Side-chain swaps in a minibinder against a DUF4286 domain-containing protein

The target is a DUF4286 domain-containing protein from the Bacteroidota/Chlorobiota group.

Target sequence: MLSYNVTINVDDSVHDEWLDWMTSEHIPDVISTRCFKNYSMHRMLSPEPEEGTTYVIQYICDNVEDYERYQIEHAAILQNAHKEKFGGKFTAIRSLMEEV

Starting binder sequence: EEVEFEIEEDGVRVRIKIKFKFKNGGGSKNGRRKRRRALRLLAKVIAYIIRIAIARGKRLRVVIYVEVDDDDDDDERRRQQ

This is the structural model for those sequences.
């Protein structure tokens, strides 16, 4: 299993708007690229106090070639859309994870 | 700039490579705040991955991309110069 994970900490000031946009527009746009077969989204629970709210979005790839196609053809545009709307109000870390 | 870091424990094996991309504008107040926020989130990501590996008894290979980008602010400042 190969998963592309986007971990996002979003500021309280935009949380509801960001969550609505993320679930109703951005994630559907990512899925519409057909580079991923499905996704999940979870709120990360933390024992430590934190500012904002942290979410993990996991996109499941069939193979590395689909992930690479997403990166080459779509990632910059979709990541820029996120930054244009909410830049300065979130922090994101991306990871590629493989069961071996 | 890339720094590779691997963690291995017997019985549960997690190989994590972390690739950092920091712009050379990290001396500004905004750049330093962005870096600190990214590193705090990175710590949460690493802990999350390790907990998954322990809970599932699985071997994981992970590449984490940490990008701190002042491009919008830095590009504006440079063009205004």
């Amino acid at each position: 299993m190969l998963s592309y994970n986007v971990t996002i900490n979003v500021d309280d000031s935009v949380h509801d708007e960001w969550l609505d946009w993320m679930t109703s527009e951005h994630i559907p746009d990512v899925i519409s690229t057909r580079c991923f077969k499905n996704y999940s989204m979870h709120r990360m629970l933390s024992p430590e106090p934190e500012e904002g709210t942290t979410y993990v979005i996991q996109y499941i790839c069939d193979n590395v070639e689909d992930y690479e196609r997403y990166q080459i053809e779509h990632a910059a545009i979709l990541q820029n859309a996120h930054k244009e709307k909410f830049g300065g109000k979130f922090t994101a870390i991306r990871s590629l994870m493989e069961e071996v | 700039e890339e720094v590779e870091f691997e963690i291995e424990e017997d019985g549960v094996r997690v190989r994590i490579k972390i690739k950092f991309k920091f712009k050379n504008g990290g001396g500004s107040k905004n750049g330093r705040r962005k870096r600190r926020r990214a590193l705090r989130l990175l710590a949460k990501v690493i802990a999350y991955i390790i907990r998954i590996a322990i809970a599932r008894g699985k071997r994981l290979r992970v590449v984490i991309y940490v990008e701190v980008d002042d491009d919008d602010d830095d590009d504006e400042r440079r063009r205004q110069q």

All structures, and all judgments of whether a change strengthens, weakens or preserves binding, are computed rather than measured.

Step 1. With the binder's tyrosine 48 to aspartate swap in place, predicted binding is about the same as for the template, the best design so far and at present the starting one. Tyr48, in the binder's first helix, rests against target Met44 and Val56. Aspartate keeps only Met44, while binder Arg37 gains a hydrogen bond to the backbone of target Asn9 and binder Val66 meets target Ile93. These gains may offset the lost ring. The swap is not kept.

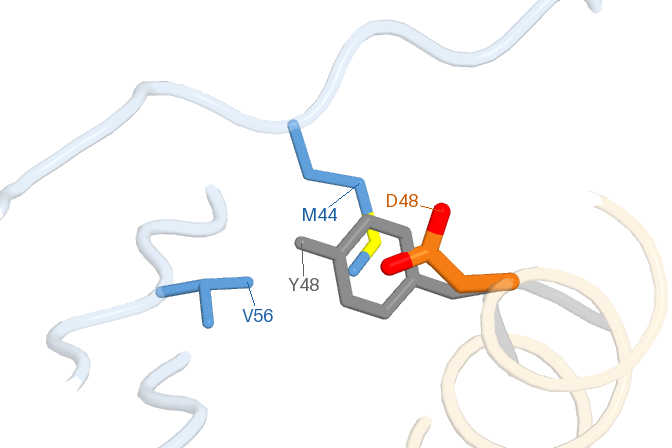
Tyrosine 48 to aspartate, with the old side chain gray, the new one orange, and target Met44 and Val56 blue. In every panel, a dashed line is a polar contact in that particular model; the discussion ignores those that don't recur across predictions.

Step 2. For the variant with lysine 58 to glutamate, arginine 59 to isoleucine and tyrosine 65 to phenylalanine, predicted affinity falls relative to the template. The binder's loop trades a salt bridge from Lys58 to target Glu99 for neighboring negative charges, and its residue 59 stops packing against target Val100. Backbone hydrogen bonds from positions 59 and 65 survive. Repulsion is a plausible cause, though no swap is tested alone.

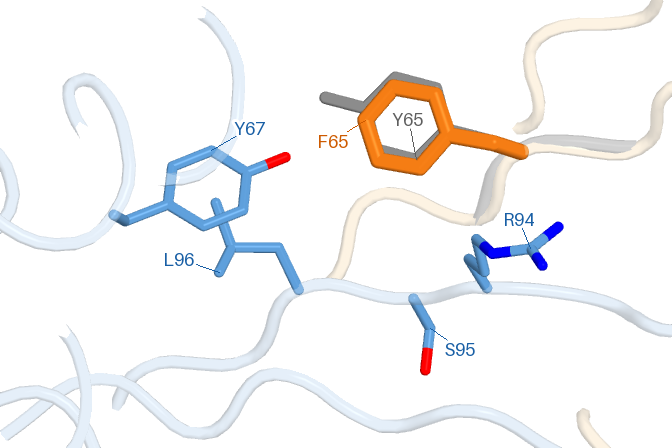
Tyrosine 65 to phenylalanine, with target Tyr67, Arg94, Ser95 and Leu96.

Step 3. Given arginine 37 to glutamate, the variant is expected to roughly equal the template in binding. Arg37, in the binder's first helix, only grazes target Asp11, Gly88 and Thr91, and glutamate still brushes Thr91. Such loose contact probably explains why reversing the charge matters little.

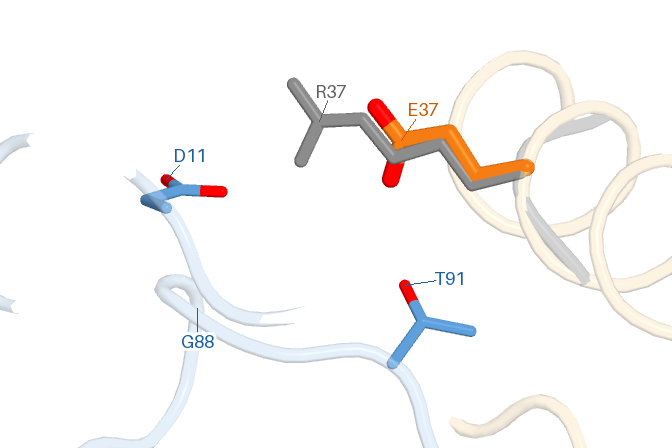
Arginine 37 to glutamate, with target Asp11, Gly88 and Thr91.

Step 4. With tyrosine 48 to isoleucine, leucine 60 to valine and arginine 61 to lysine in place, predicted binding is far weaker than the template's. In the binder's third strand, Leu60 lies against target Met97 and Glu99, and Arg61 against target Val100. Shortening both along with Tyr48 may loosen strand and helix together, but the variant cannot be placed reliably on the target, so the cause stays open.

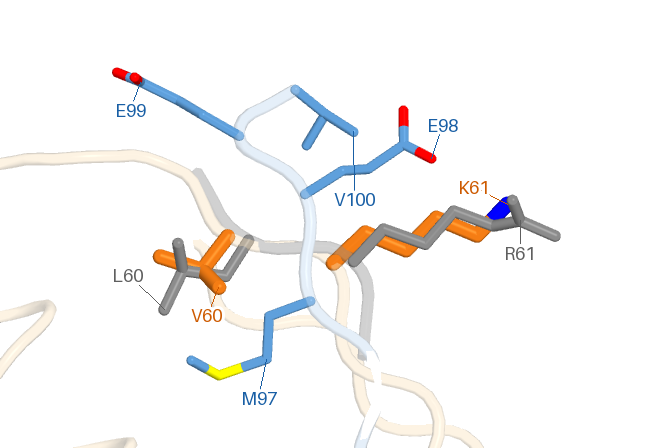
Arginine 61 to lysine and leucine 60 to valine, with target Met97 through Val100.

Step 5. For the valine 63 to tyrosine variant, computed affinity drops below the template's. Both residues make the same backbone hydrogen bond from the third strand to target Leu96, and binder Val66 gains contact with target Ile93. The contacts do not explain the loss.

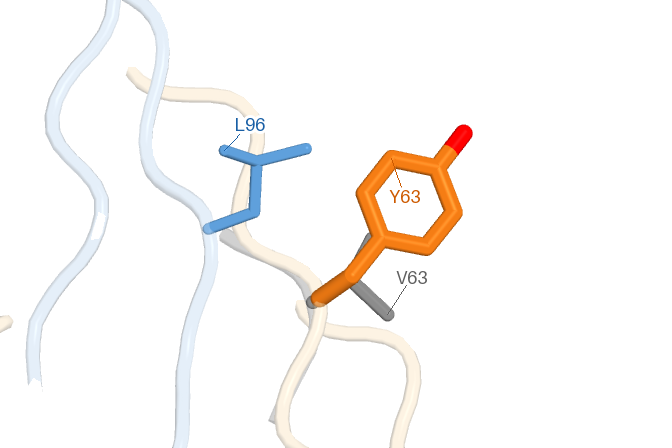
Valine 63 to tyrosine, with target Leu96.

Step 6. Given aspartate 69 to leucine, the variant is expected to bind about as well as the template. This binder loop residue gives up its salt bridge to target Lys83, while binder Arg37 gains a hydrogen bond to the backbone of target Asn9. The bridge seems dispensable, as ion pairs in contact with water often are.

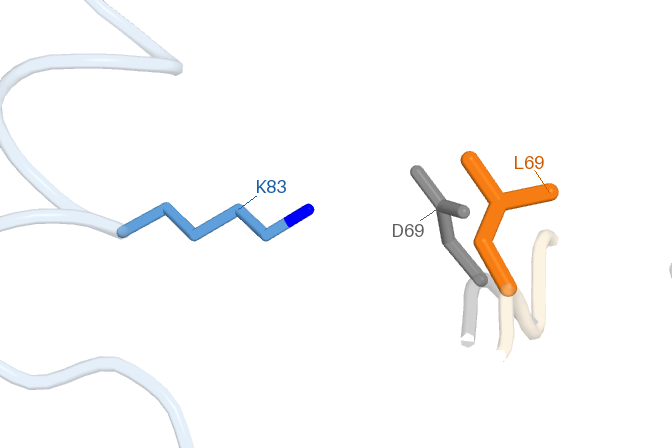
Aspartate 69 to leucine, with target Lys83.

Step 7. With arginine 51 to histidine in place, modelled binding is close to the template's. Arg51, in the binder's first helix, just reaches target Leu45, and histidine finds no lasting partner. There is apparently little here to lose.

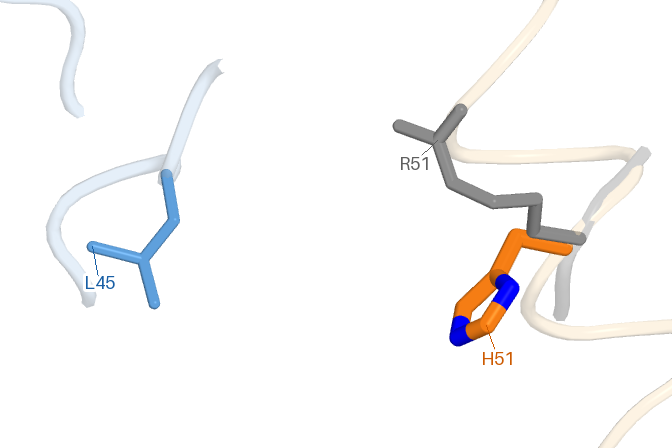
Arginine 51 to histidine, with target Leu45.

Step 8. For the valine 62 to glutamate variant, predicted affinity falls far below the template's. Val62, in the binder's third strand, presses against target Met97, and with glutamate no dependable bound structure emerges. The likely reason is the cost of stripping water from a charged group to set it against a nonpolar side chain.

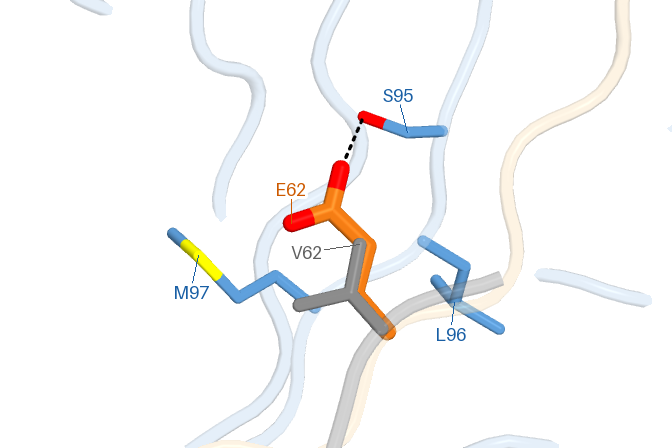
Valine 62 to glutamate, with target Ser95, Leu96 and Met97.

Step 9. Given leucine 42 to isoleucine, tyrosine 48 to valine and arginine 51 to leucine, binding is expected to fall far short of the template, which is still the starting design. From the binder's first helix, the original residues meet target Ile93, Met44 and Val56, and faintly Leu45. The variant's placement is uncertain. Isoleucine and valine branch close to the backbone and tend to suit helices less well, which may contribute.

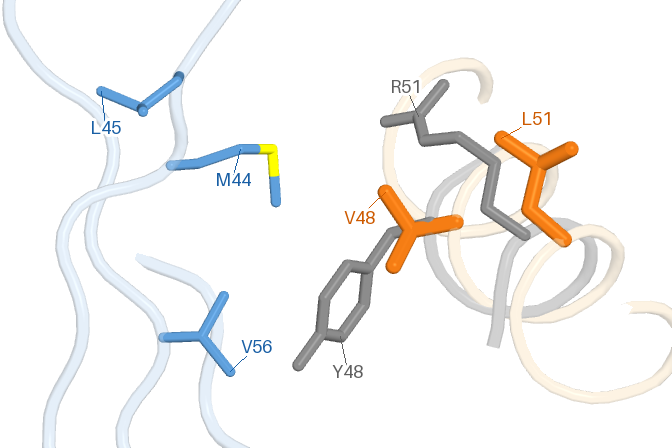
Tyrosine 48 to valine and arginine 51 to leucine, with target Met44, Leu45 and Val56.

Step 10. With leucine 60 to phenylalanine in place, predicted binding is stronger than the template's. The ring keeps this strand position's contacts with target Met97 and Glu99 and adds Glu98. Binder Ile52 now meets target Met97, and target Ile93 gains binder Val66 while losing binder Leu42. The broader nonpolar side chain probably covers this end of the target strand more fully. This variant becomes the template.

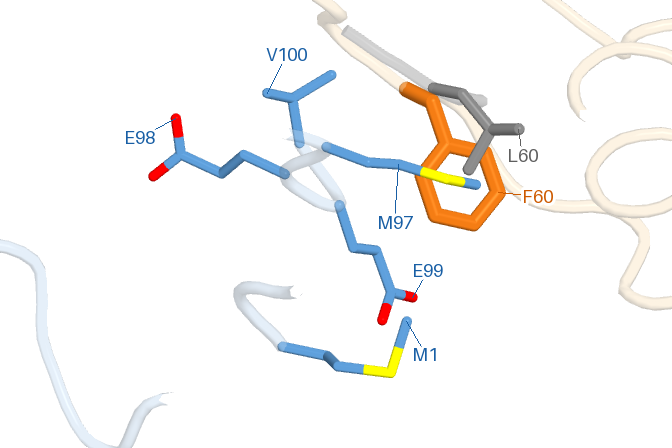
Leucine 60 to phenylalanine, with target Met1 and Met97 through Val100.

Step 11. For the variant with valine 45 to isoleucine, phenylalanine 60 to lysine and isoleucine 64 to threonine, computed affinity drops steeply from the template's. Binder Val45 normally sits against target Thr7 and Ile93, and binder Ile64 against target Ser95. The variant yields no trustworthy complex. Replacing the ring beside target Met97 with a charge may hurt, much as in step 8, but the other swaps could share the blame.

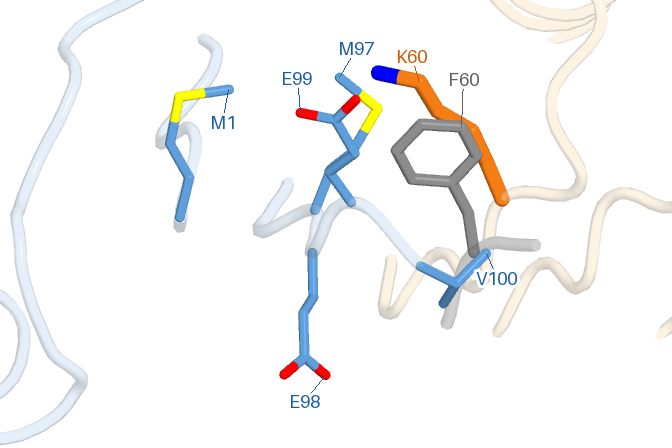
Phenylalanine 60 to lysine, with target Met1 and Met97 through Val100.

Step 12. Given leucine 41 to valine, arginine 61 to lysine and glutamate 76 to alanine, the variant is expected to bind less well than the template. Leu41, in the binder's first helix, spans target Thr7, Asn9, Thr91, Ala92 and Ile93, whereas valine reaches only Thr91 and Ile93. Lysine lacks the salt bridge to target Glu98 that binder Arg61 makes in the current template. Either loss probably outweighs that of the faint contacts from Glu76, in the binder's second helix.

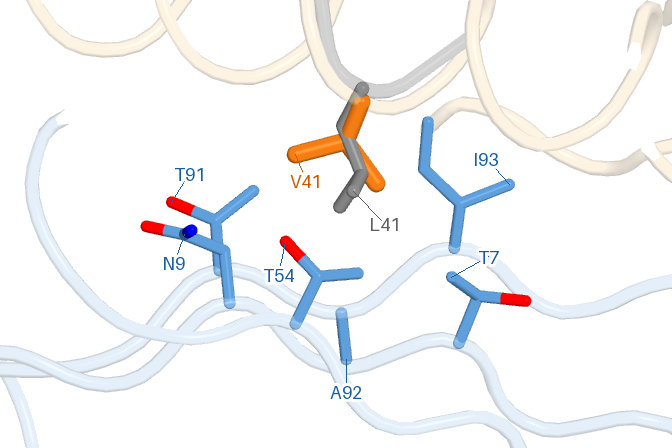
Leucine 41 to valine, with target Thr7, Asn9, Thr54 and Thr91 through Ile93.

Step 13. With isoleucine 52 to valine, arginine 61 to tyrosine and isoleucine 64 to glutamine in place, modelled binding is much weaker than the template's. The original residues engage target Met97, Glu98 and Ser95, respectively. Reduced nonpolar packing and a missing ion pair could both matter, but the bound arrangement is too uncertain to tell.

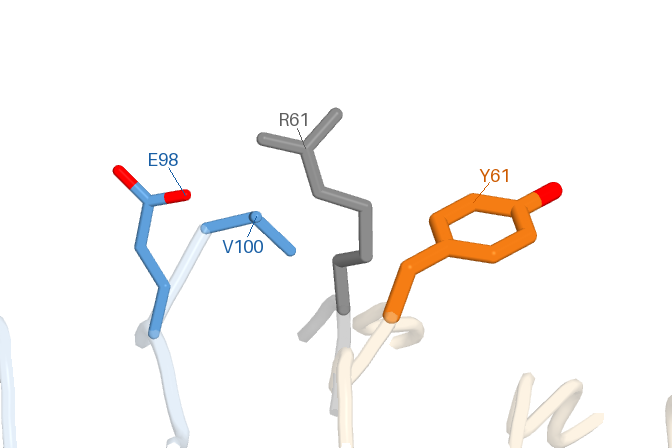
Arginine 61 to tyrosine, with target Glu98 and Val100.

Step 14. For the variant with leucine 41 to valine, arginine 59 to alanine and valine 62 to isoleucine, predicted affinity falls sharply relative to the template. Binder Val41 retains only target Thr7 and Ile93. Binder Ala59 and Ile62 preserve their predecessors' contacts, but binder Ile52 parts from target Met97. The fall exceeds that in step 12, suggesting that the shorter residue 41 is not the whole cause.

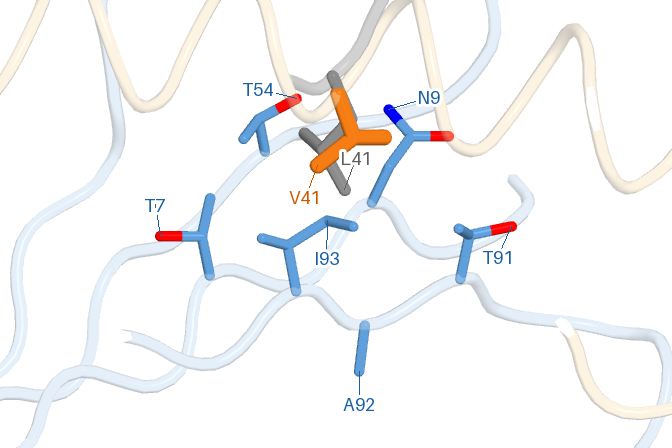
Leucine 41 to valine, with target Thr7, Asn9, Thr54 and Thr91 through Ile93.

Step 15. Given arginine 37 to lysine, the variant is expected to roughly match the template in binding. In this template, binder Arg37 hydrogen-bonds to target Asn9 and Thr91 and forms a salt bridge with target Asp11, whereas lysine merely skims Thr91. These polar contacts seem to add little, perhaps because water competes for them.

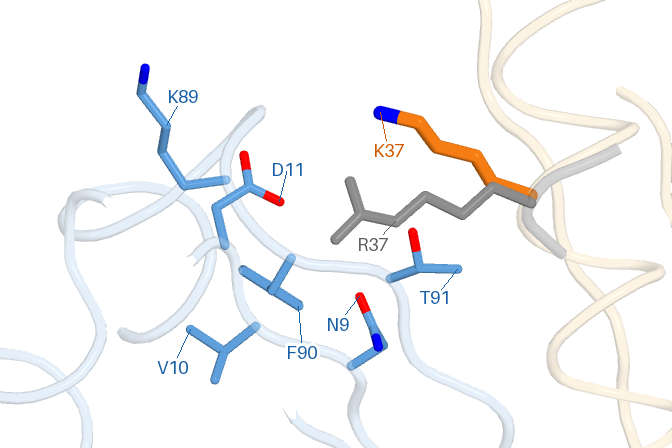
Arginine 37 to lysine, with target Asn9 through Asp11 and Lys89 through Thr91.

Step 16. With lysine 44 to arginine, arginine 61 to tyrosine and glutamate 76 to tyrosine in place, predicted binding is weaker than the template's. Residue 44, in the binder's first helix, exchanges its salt bridge to target Glu50 for contacts with target Pro47, Pro49 and the Glu48 backbone. Binder Tyr61 keeps the backbone bond to target Glu98 but cannot form the salt bridge, and binder Tyr76 has no stable partner. The lost ion pairs may outweigh the new contacts, though packing also shifts elsewhere.

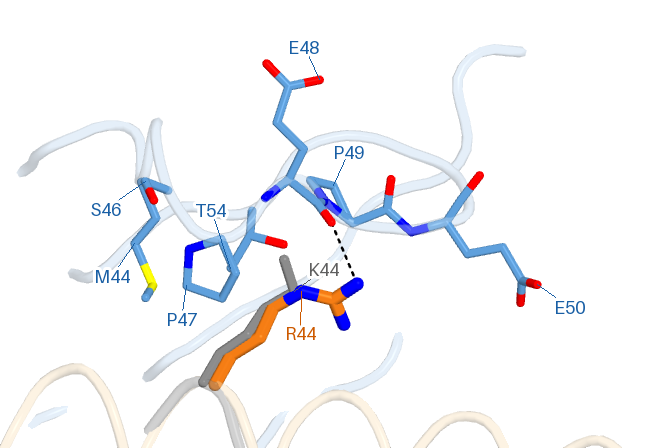
Lysine 44 to arginine, with target Met44, Ser46 through Glu50, and Thr54.

Step 17. For the leucine 41 to phenylalanine variant, computed affinity declines from the template's. The ring keeps all of leucine's partners and adds target Ile8 and Thr54. However, binder Ile52 leaves target Met97, binder Phe60 leaves target Glu98, and the salt bridge to target Glu50 passes from binder Lys44 to Arg40. The extra bulk appears to disturb the fit elsewhere, so touching more of the target need not help.

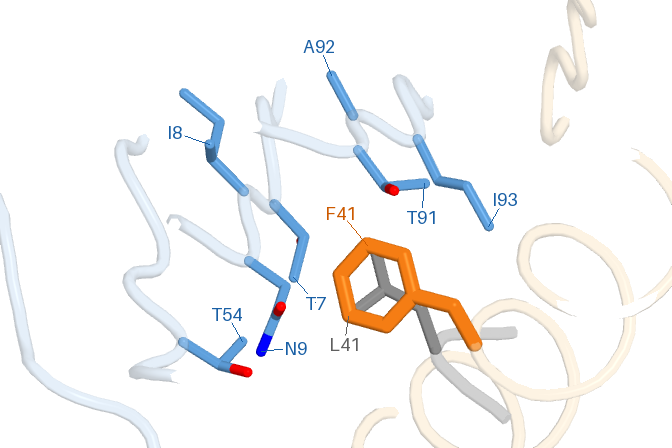
Leucine 41 to phenylalanine, with target Thr7 through Asn9, Thr54 and Thr91 through Ile93.

Step 18. Given tyrosine 48 to tryptophan, glycine 57 to arginine and arginine 59 to asparagine, the variant is expected to surpass the template in binding. Tryptophan keeps target Met44 and Val56 and extends to Asn5 and Gln58, while binder Ile49 replaces Ile52 against target Met97. In the binder's loop, Arg57 makes no persistent target contact and Asn59 retains only the backbone bond to target Val100. The larger ring is a plausible contributor, but its effect is not isolated. All three swaps are kept.

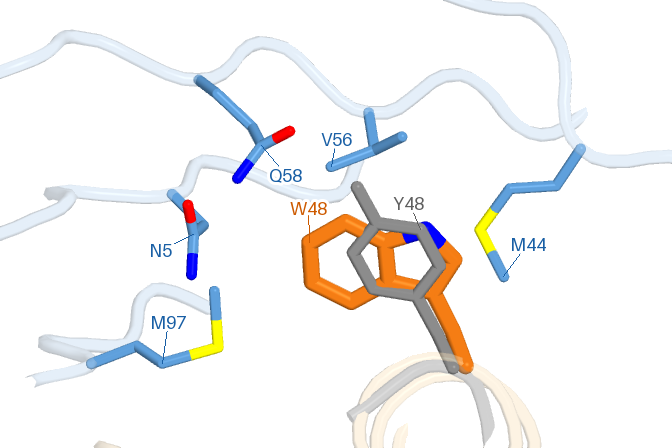
Tyrosine 48 to tryptophan, with target Asn5, Met44, Val56, Gln58 and Met97.

The best design carries Trp48, Arg57, Asn59 and Phe60. It is predicted to bind far better than the starting design, with a confidently modelled interface.

Final binder sequence: EEVEFEIEEDGVRVRIKIKFKFKNGGGSKNGRRKRRRALRLLAKVIAWIIRIAIARRKNFRVVIYVEVDDDDDDDERRRQQ

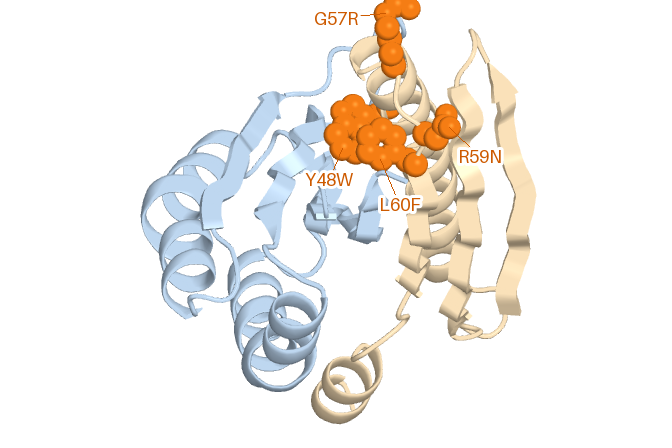
The whole final complex, with the target pale blue, the binder pale orange and side chains that differ from the start as orange spheres.

The predictions favor a binder whose residues 59, 61, 63 and 65 pair, backbone to backbone, with target Val100, Glu98, Leu96 and Arg94. Beside target Met97 they favor nonpolar side chains, with phenylalanine at binder position 60 and valine at 62. On the binder's helix, leucine at 41 appears the best size for the patch around target Thr7 and Ile93, with Val45 alongside. Tryptophan at 48 belongs to the best combination, although aspartate is tolerated there.

The predictions disfavor glutamate at binder position 62, phenylalanine at 41 and tyrosine at 63. Less certainly, since the evidence comes from combined swaps, they favor keeping binder Ile64 against target Ser95, and binder Lys44, Lys58 and Arg61 opposite target Glu50, Glu99 and Glu98. The single swaps at binder positions 37, 51 and 69 leave predicted binding little changed.